# Antibody Fv designs against a STAS/SEC14 domain-containing protein

The target is a STAS/SEC14 domain-containing protein from Alphaproteobacteria.

Target sequence (residues cited without a prefix): MPLSCSTFPASRLCIVSGENTVTRSDIDAYLTGTIASGAKGYAKLVDITGCTLALDADDLEAVADRLMQYGRGERAGPVAMVVGSALNLDRAVLLKQRSGDRPFRIFTSVGAARSWLASYQESYNPAAFATGLSTRWRSLRTG

Starting Fv (heavy chain HC and light chain LC, each numbered sequentially): VH: EVQLQQSGPELVKPGASVKVSCKASGYTFTSFGIYWVKQNHGESLEWIAYIHPFLDLSFYNQKFQGKATVTLDKSSSTAFMHLNSLTSEDSAVYYCARFLVSDFFWGQGTLVTVSA VL: QAVVTQESALTTSPGETVTLTCRSSTGPITKFTDLNWVQEKPDHLFSGLIGVMFKRSPGVPARFSGSLTGDKAVLTITGAQTEDEAIYFCALWYSYYAVFGGGTKLTVL

The predicted pose of the binder on its target:
Amino acid sequence: MPLSCSTFPASRLCIVSGENTVTRSDIDAYLTGTIASGAKGYAKLVDITGCTLALDADDLEAVADRLMQYGRGERAGPVAMVVGSALNLDRAVLLKQRSGDRPFRIFTSVGAARSWLASYQESYNPAAFATGLSTRWRSLRTG
Amino acid sequence: EVQLQQSGPELVKPGASVKVSCKASGYTFTSFGIYWVKQNHGESLEWIAYIHPFLDLSFYNQKFQGKATVTLDKSSSTAFMHLNSLTSEDSAVYYCARFLVSDFFWGQGTLVTVSA
Amino acid sequence: QAVVTQESALTTSPGETVTLTCRSSTGPITKFTDLNWVQEKPDHLFSGLIGVMFKRSPGVPARFSGSLTGDKAVLTITGAQTEDEAIYFCALWYSYYAVFGGGTKLTVL
């Protein structure tokens, strides 16, 4: 799968990796899959350093509209997106502008993304951090 | 109308540094990245660097690391490229460009001449 | 590392259909390859023509189209006009870098 998602229910986390070419239909399938698996509200660590977002202007508009629809109903979780290229950064900024009120930050370092996302989860769900239920989060923070 | 206005030609000696400016107008400066391109005497093009004002993030062609540094002044909607330790091989026309997908705008170019 | 190869020069006449090609040393070009076609007219006047997924830039005449033939990207000018005399570059954008072809000088006589 060009855009794969590993779901960790105990941590309420998805680790999302893009490989090779990621199209509009791949993004739609990913979003639909998070709803079907009950992970829409999970935090997302999205690593697109290893792929090309193959999106033209019409595709970007369609994905943006899909992201707005995804944001309706059950609250979507925060996103830390990691980019490794100029073209993906351009696309990511446009998609961030259309992602609604969900926390969404763009990084060039997986480490920085992990740290931000773990700190966000700690402030949002401190009980899970205090009880050690977030062992995966501590692992991501240290790296 | 989108416009990228570059600074004028530079005539400099070997070993000097030069700063090329690129002033953007007609769009929201922080929404689009700026690409820098070198046009050599044989009319070949080389990508130098990229910088995005939204996050102040940059990427460099490895060939130009140490040679070129790109920066921004958001208050004036201006991108800059600094070239250091100039040699005759750096004599070229340098362009800034803004493009996303199929929407392309180019600056008019800045001639840099390195002459003893 | 990648080398992008284009014809160095082509000659055509007004009204003719001409094709320019772009090949990558790193492998086949596909519909999803981040590829741009750029036109340079005299006095260093650069304009984008064709973008990702072969979409024409706004304002570009319909006579310009992008496509694939085998492993190559193709720029087609259907019914060439005298103002189409220019240098045409293809550029490939990879995750970490971009490479321009050497450019094709098109003469329209």
């Amino acid at each position: 799968m060009p855009l794969s998602c590993s779901t960790f229910p105990a941590s309420r986390l998805c680790i999302v990796s893009g490989e090779n070419t990621v199209t509009r239909s791949d993004i739609d399938a990913y979003l639909t899959g998070t709803i079907a698996s009950g992970a829409k509200g999970y935090a997302k660590l999205v690593d697109i350093t290893g792929c090309t977002l193959a999106l033209d202007a019409d595709d970007l508009e369609a994905v943006a509209d899909r992201l707005m629809q995804y944001g309706r109903g059950e609250r979507a979780g925060p996103v830390a997106m990691v980019v490794g290229s100029a073209l993906n950064l351009d696309r990511a900024v446009l998609l961030k502008q259309r992602s609604g009120d969900r926390p969404f930050r763009i990084f060039t370092s997986v480490g920085a993304a992990r740290s931000w996302l773990a700190s966000y989860q700690e402030s949002y769900n401190p009980a899970a951090f205090a009880t050690g239920l977030s062992t995966r989060w501590r692992s991501l923070r240290t790296g | 109308e989108v416009q990228l206005q570059q600074s004028g030609p530079e005539l400099v000696k070997p070993g000097a540094s030069v700063k090329v400016s690129c002033k953007a107008s007609g769009y929201t400066f922080t929404s689009f990245g700026i690409y820098w391109v070198k046009q050599n005497h044989g009319e070949s093009l080389e990508w130098i660097a990229y910088i995005h004002p939204f996050l102040d993030l940059s990427f460099y062609n490895q060939k130009f690391q140490g040679k070129a540094t790109v920066t921004l002044d958001k208050s004036s909607s201006t991108a800059f490229m600094h070239l250091n330790s100039l040699t005759s091989e750096d004599s070229a026309v340098y362009y800034c460009a803004r493009f996303l997908v199929s929407d392309f705008f180019w600056g008019q170019g800045t001639l840099v001449t390195v002459s003893a | 590392q990648a080398v992008v190869t284009q014809e160095s020069a082509l000659t055509t006449s007004p009204g003719e259909t001409v094709t320019l090609t772009c090949r990558s040393s790193t492998g086949p070009i596909t519909k999803f390859t981040d590829l741009n076609w750029v036109q340079e007219k005299p006095d260093h006047l650069f304009s984008g023509l064709i973008g990702v997924m072969f979409k024409r830039s706004p304002g570009v005449p319909a006579r310009f189209s992008g496509s694939l033939t085998g492993d190559k990207a193709v720029l087609t000018i259907t019914g060439a006009q005298t103002e189409d005399e220019a240098i045409y570059f293809c550029a490939l954008w990879y995750s970490y870098y971009a490479v321009f072809g050497g450019g094709t000088k098109l003469t329209v006589l």

All structures and binding effects are computed predictions, not measurements.

## 1. HC G33V/L100I

For binding to the target, HC G33V/L100I is predicted to be detrimental relative to the starting Fv. The backbone of HC G33, in CDR-H1, hydrogen-bonds to D90, whereas the valine only rests against it. In CDR-H3, HC L100 contacts D90 and L94, but isoleucine just grazes D90. HC Y50 also loses its hydrogen bond to D90. Either β-branched side chain may crowd this aspartate, and neither is kept.

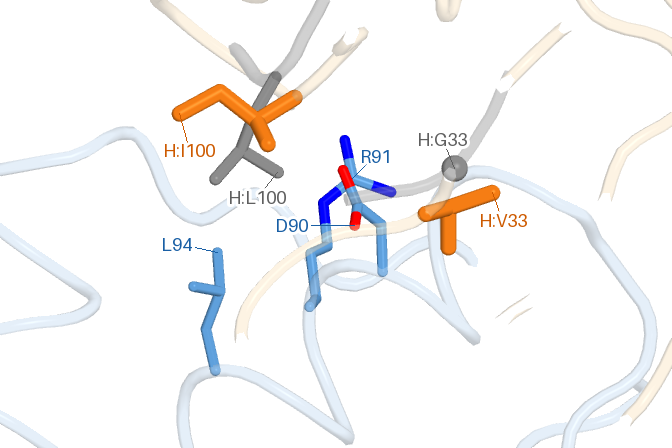
HC G33V/L100I beside D90, R91 and L94, with old side chains gray, new ones orange and target residues blue. These views use one predicted model apiece and draw its polar contacts as dashes; the text follows the consensus of the predictions, so the two can differ.

## 2. HC F54R/V101H

HC F54R/V101H: a worse predicted binder. The ring of HC F54, in CDR-H2, lies against V93 and K96; arginine gives up that packing and brings a positive charge near K96. In CDR-H3, HC V101H exchanges contact with D56 for A57 and L60. Charge repulsion is a plausible cost, although the histidine may also contribute. The starting Fv remains the running best.

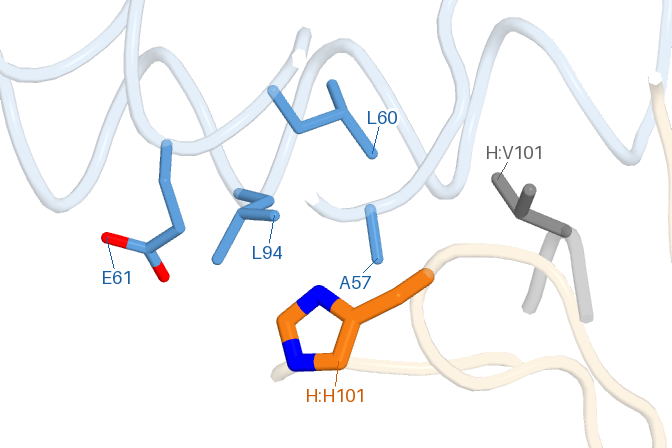
HC V101H with A57, L60, E61 and L94, the old binder superimposed on the new pose.

## 3. HC F54Q/L57F

With HC F54Q/L57F, the binder's modelled hold on the target is much looser. Glutamine retains V93 and reaches Q97 in place of K96. Also in CDR-H2, HC L57 touches L89 and T108, while phenylalanine keeps only T108. Nearby HC H52 loses its packing with L89 and D90, suggesting that the pair disturbs the fit of this loop against the target helix. Both edits are dropped.

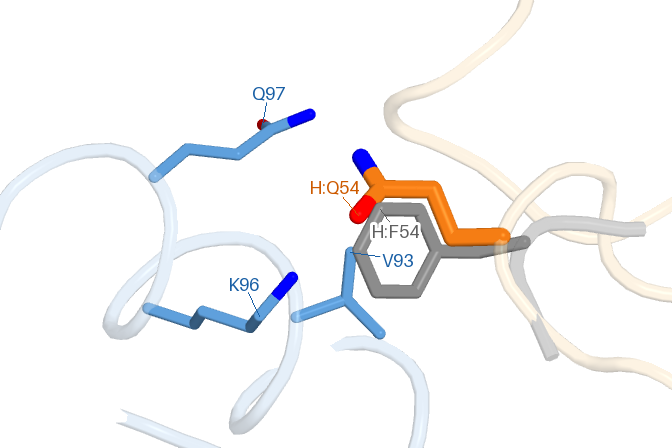
HC F54Q with V93, K96 and Q97.

## 4. LC M53F

The LC M53F variant shows essentially unchanged predicted binding. This CDR-L2 side chain switches from D56 to A54. LC S95 and LC Y96 gain hydrogen bonds to the backbone of G84 and V83, respectively, while HC F59 loses contact with G84, S85 and A86. These gains and losses may cancel, and the edit is not retained.

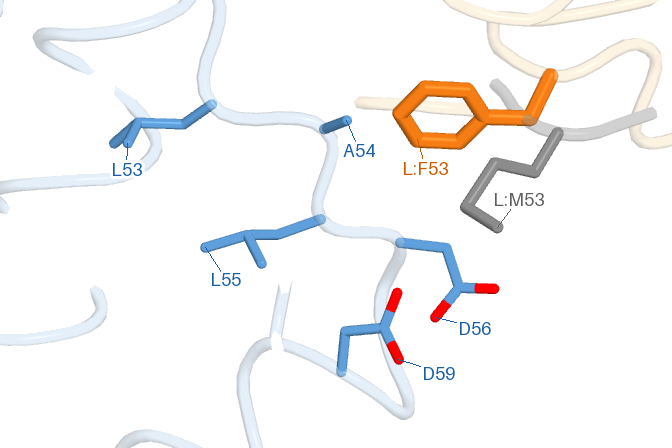
LC M53F with L53, A54, L55, D56 and D59 of the target.

## 5. HC G33V

For binding to the target, HC G33V alone is predicted to be strongly detrimental. Glycine makes a backbone hydrogen bond to D90, but the variant cannot be placed reliably on the target, so its contacts are unknown. The site probably has too little room for valine. This edit could account for the loss in design 1, though why that pair fares less badly is unclear. Glycine stays.

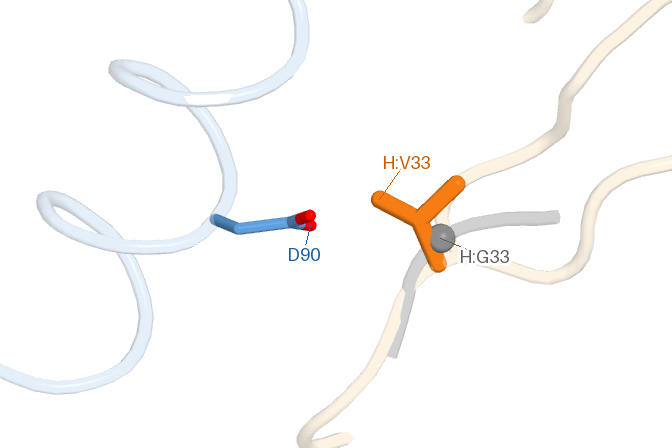
HC G33V with D90.

## 6. LC Y96R

LC Y96R: no appreciable change in predicted binding. In the running best, this CDR-L3 tyrosine only brushes T49 and G84, and arginine finds no stable partner. Little appears to be lost or gained in this pose, and the edit is set aside.

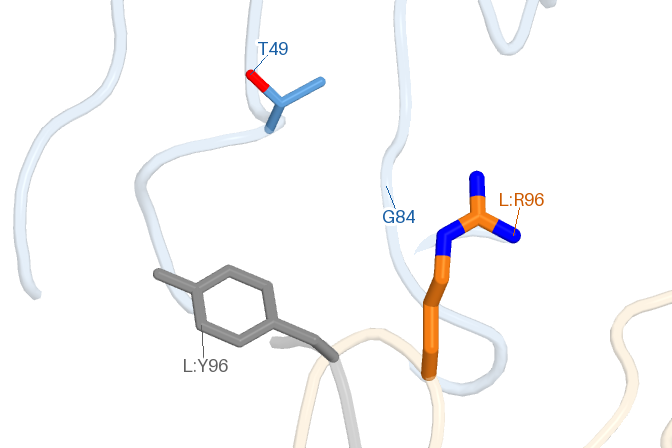
LC Y96R with T49 and G84.

## 7. HC S31R

HC S31R loosens the binder's predicted hold on the target. The CDR-H1 serine makes marginal contact with V93 and Q97. Arginine packs against Q97 but lies close to R98, and HC Y50 loses its packing with D90. Repulsion between the two arginines may outweigh the added contact. The starting Fv is still the running best.

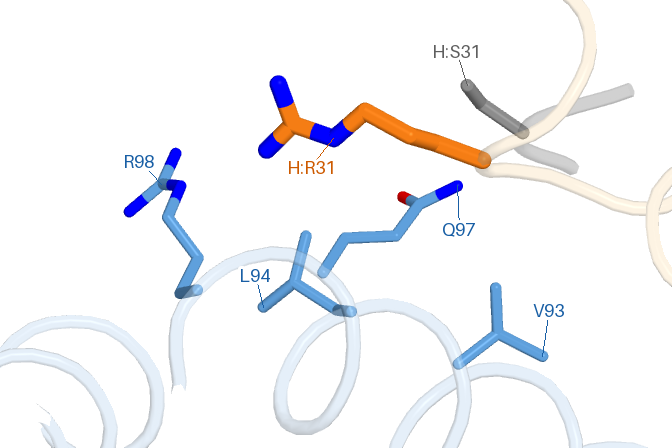
HC S31R with V93, L94, Q97 and R98.

## 8. HC H52V

The HC H52V variant shows about the same computed binding. The CDR-H2 histidine contacts L89, D90 and V93, whereas the smaller valine reaches only L89. New hydrogen bonds from LC S95 to the backbone of G84 and A86 may compensate. The edit is not carried forward.

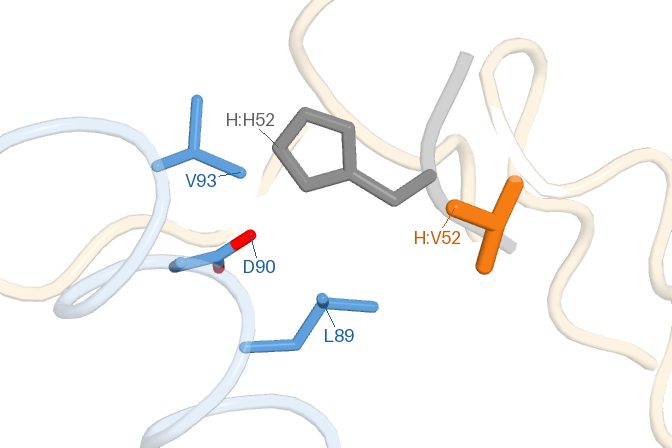
HC H52V with L89, D90 and V93.

## 9. HC L100S

For binding to the target, HC L100S is predicted to be beneficial. Leucine lies against D90 and L94, while serine makes no persistent target contact. Elsewhere, HC H52 replaces its packing against D90 with a hydrogen bond, and LC M53 gains A54 and L55. Removing hydrophobic bulk beside the carboxylate may let the surrounding loops settle more favorably; the isoleucine of design 1 retains that bulk. This design becomes the running best.

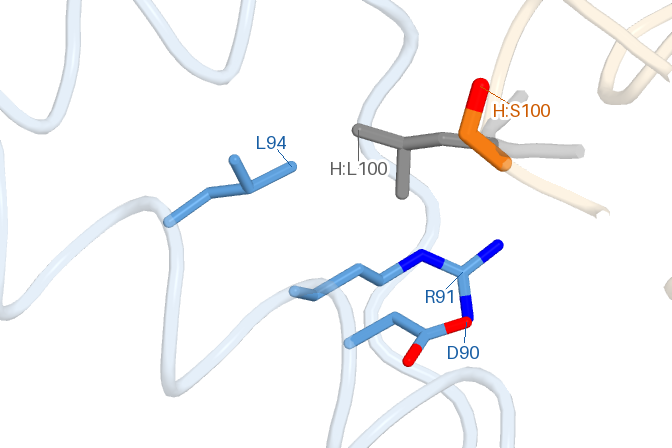
HC L100S with D90, R91 and L94.

## 10. HC S31D

HC S31D: little or no change in expected binding. In the running best, HC S31 now hydrogen-bonds to Q97, and aspartate trades that bond for contact with L94. Tolerance of a negative charge is consistent with the repulsion inferred in design 7, but it brings no evident advantage, so serine stays.

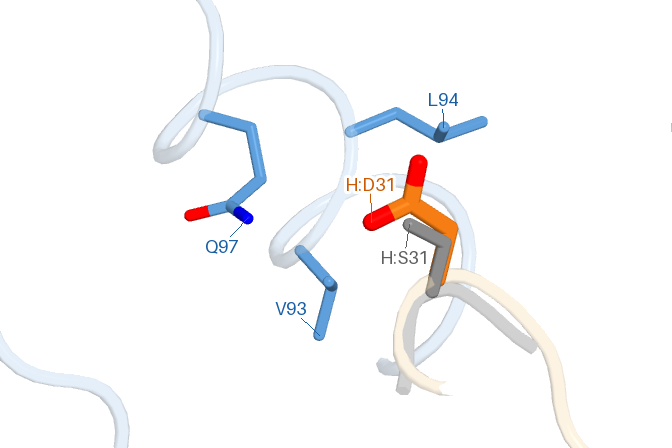
HC S31D with V93, L94 and Q97.

## 11. LC Y96K

With LC Y96K, the modelled hold on the target is looser. The tyrosine now hydrogen-bonds to the V83 backbone and lies along G84, S85 and A86, whereas lysine only skims G84. Added heavy-chain contacts apparently do not make up the difference. The contrast with design 6 suggests that tyrosine matters once it engages this loop, although the substituted residues also differ. The edit is dropped.

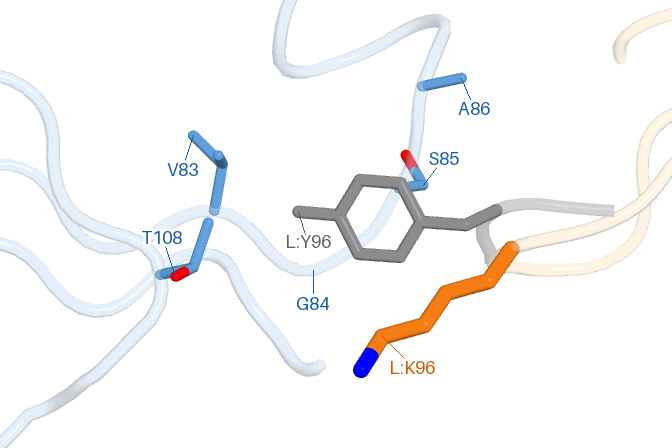
LC Y96K with V83, G84, S85, A86 and T108.

## 12. HC F54L/LC W93Y

The HC F54L/LC W93Y variant shows better predicted binding. HC F54 contacts V93, K96 and I106, while leucine only grazes V93 and I106. In CDR-L3, tyrosine packs against L87 as tryptophan does. LC K55 gains a salt bridge to D58, but several contacts disappear, including the hydrogen bond from HC G33 to D90. The contacts do not clearly explain the gain, and neither edit can be credited alone. Both join the running best.

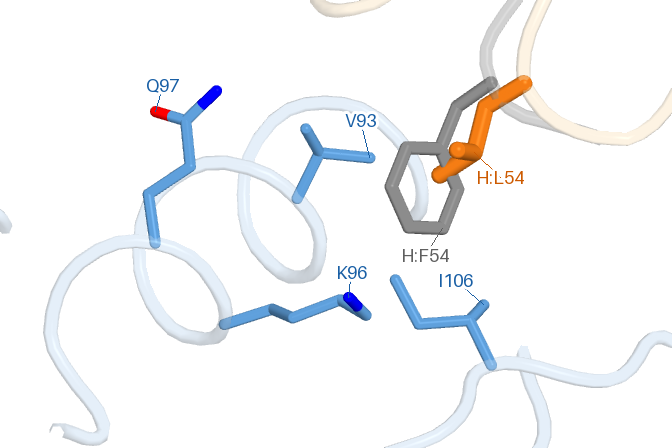
HC F54L with V93, K96, Q97 and I106.

## 13. HC F99V

HC F99V tightens the binder's predicted hold on the target. This CDR-H3 phenylalanine scarcely reaches L87, and valine makes only light contact with A86, L87 and D90. However, HC Y50 gains packing with L89, and HC V101 with D90. The smaller side chain may therefore act indirectly, allowing other residues to approach the helix. The edit is carried forward.

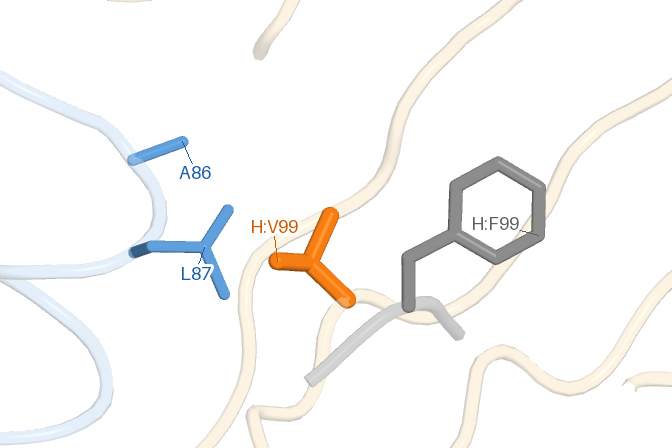
HC F99V with A86 and L87.

## 14. HC V99L/LC S95G

For binding to the target, HC V99L/LC S95G is predicted to be about neutral. Leucine turns a light contact with L87 into fuller packing. In CDR-L3, glycine loses the serine's hydrogen bond to G84 but preserves the backbone-to-backbone bond with A86. The effects may offset each other, or both may be small. Neither edit is kept.

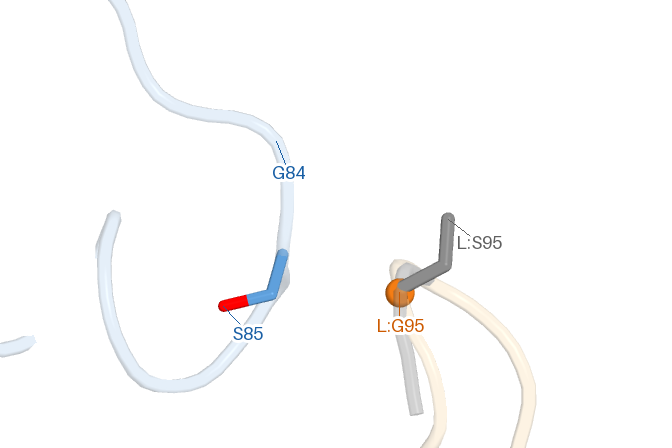
LC S95G with G84 and S85.

## Final design and target preferences

The overall best is design 13, which carries HC F54L/F99V/L100S and LC W93Y. It is predicted to bind far better than the starting Fv, and its interface is modelled with confidence.

Final sequence: VH: EVQLQQSGPELVKPGASVKVSCKASGYTFTSFGIYWVKQNHGESLEWIAYIHPLLDLSFYNQKFQGKATVTLDKSSSTAFMHLNSLTSEDSAVYYCARVSVSDFFWGQGTLVTVSA VL: QAVVTQESALTTSPGETVTLTCRSSTGPITKFTDLNWVQEKPDHLFSGLIGVMFKRSPGVPARFSGSLTGDKAVLTITGAQTEDEAIYFCALYYSYYAVFGGGTKLTVL

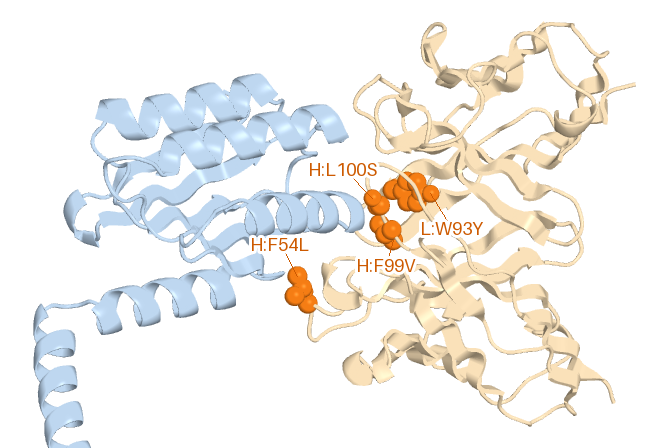
The final complex, with the target pale blue, the binder pale orange and side chains that differ from the start as orange spheres.

The predictions favor a binder that engages three neighboring surfaces. Along the helical stretch from A86 to Q97, aromatic and aliphatic side chains (HC Y50, HC H52, HC L55 and LC Y93) cover A86, L87 and L89. Polar bonds flank them: acidic LC D34 pairs with R91, HC S31 with Q97, and the HC V101 backbone with D90. At the second surface, from A54 to D58, LC F32 and LC M53 supply packing, while basic LC K55 bridges D56 and D58. At the third, the exposed backbone from V83 to A86 suits the hydrogen bonding of LC S95 and LC Y96.

Reduced bulk is favored in CDR-H3, with a modest aliphatic residue at HC 99 and serine at HC 100. Leucine at HC 54 and tyrosine at LC 93 are supported only as a pair. The predictions argue against valine in place of HC G33, arginine at HC 31 near R98, and lysine in place of an engaged LC Y96. Arginine or glutamine at HC 54 also looks unfavorable, though less certainly, because each is accompanied by a second edit.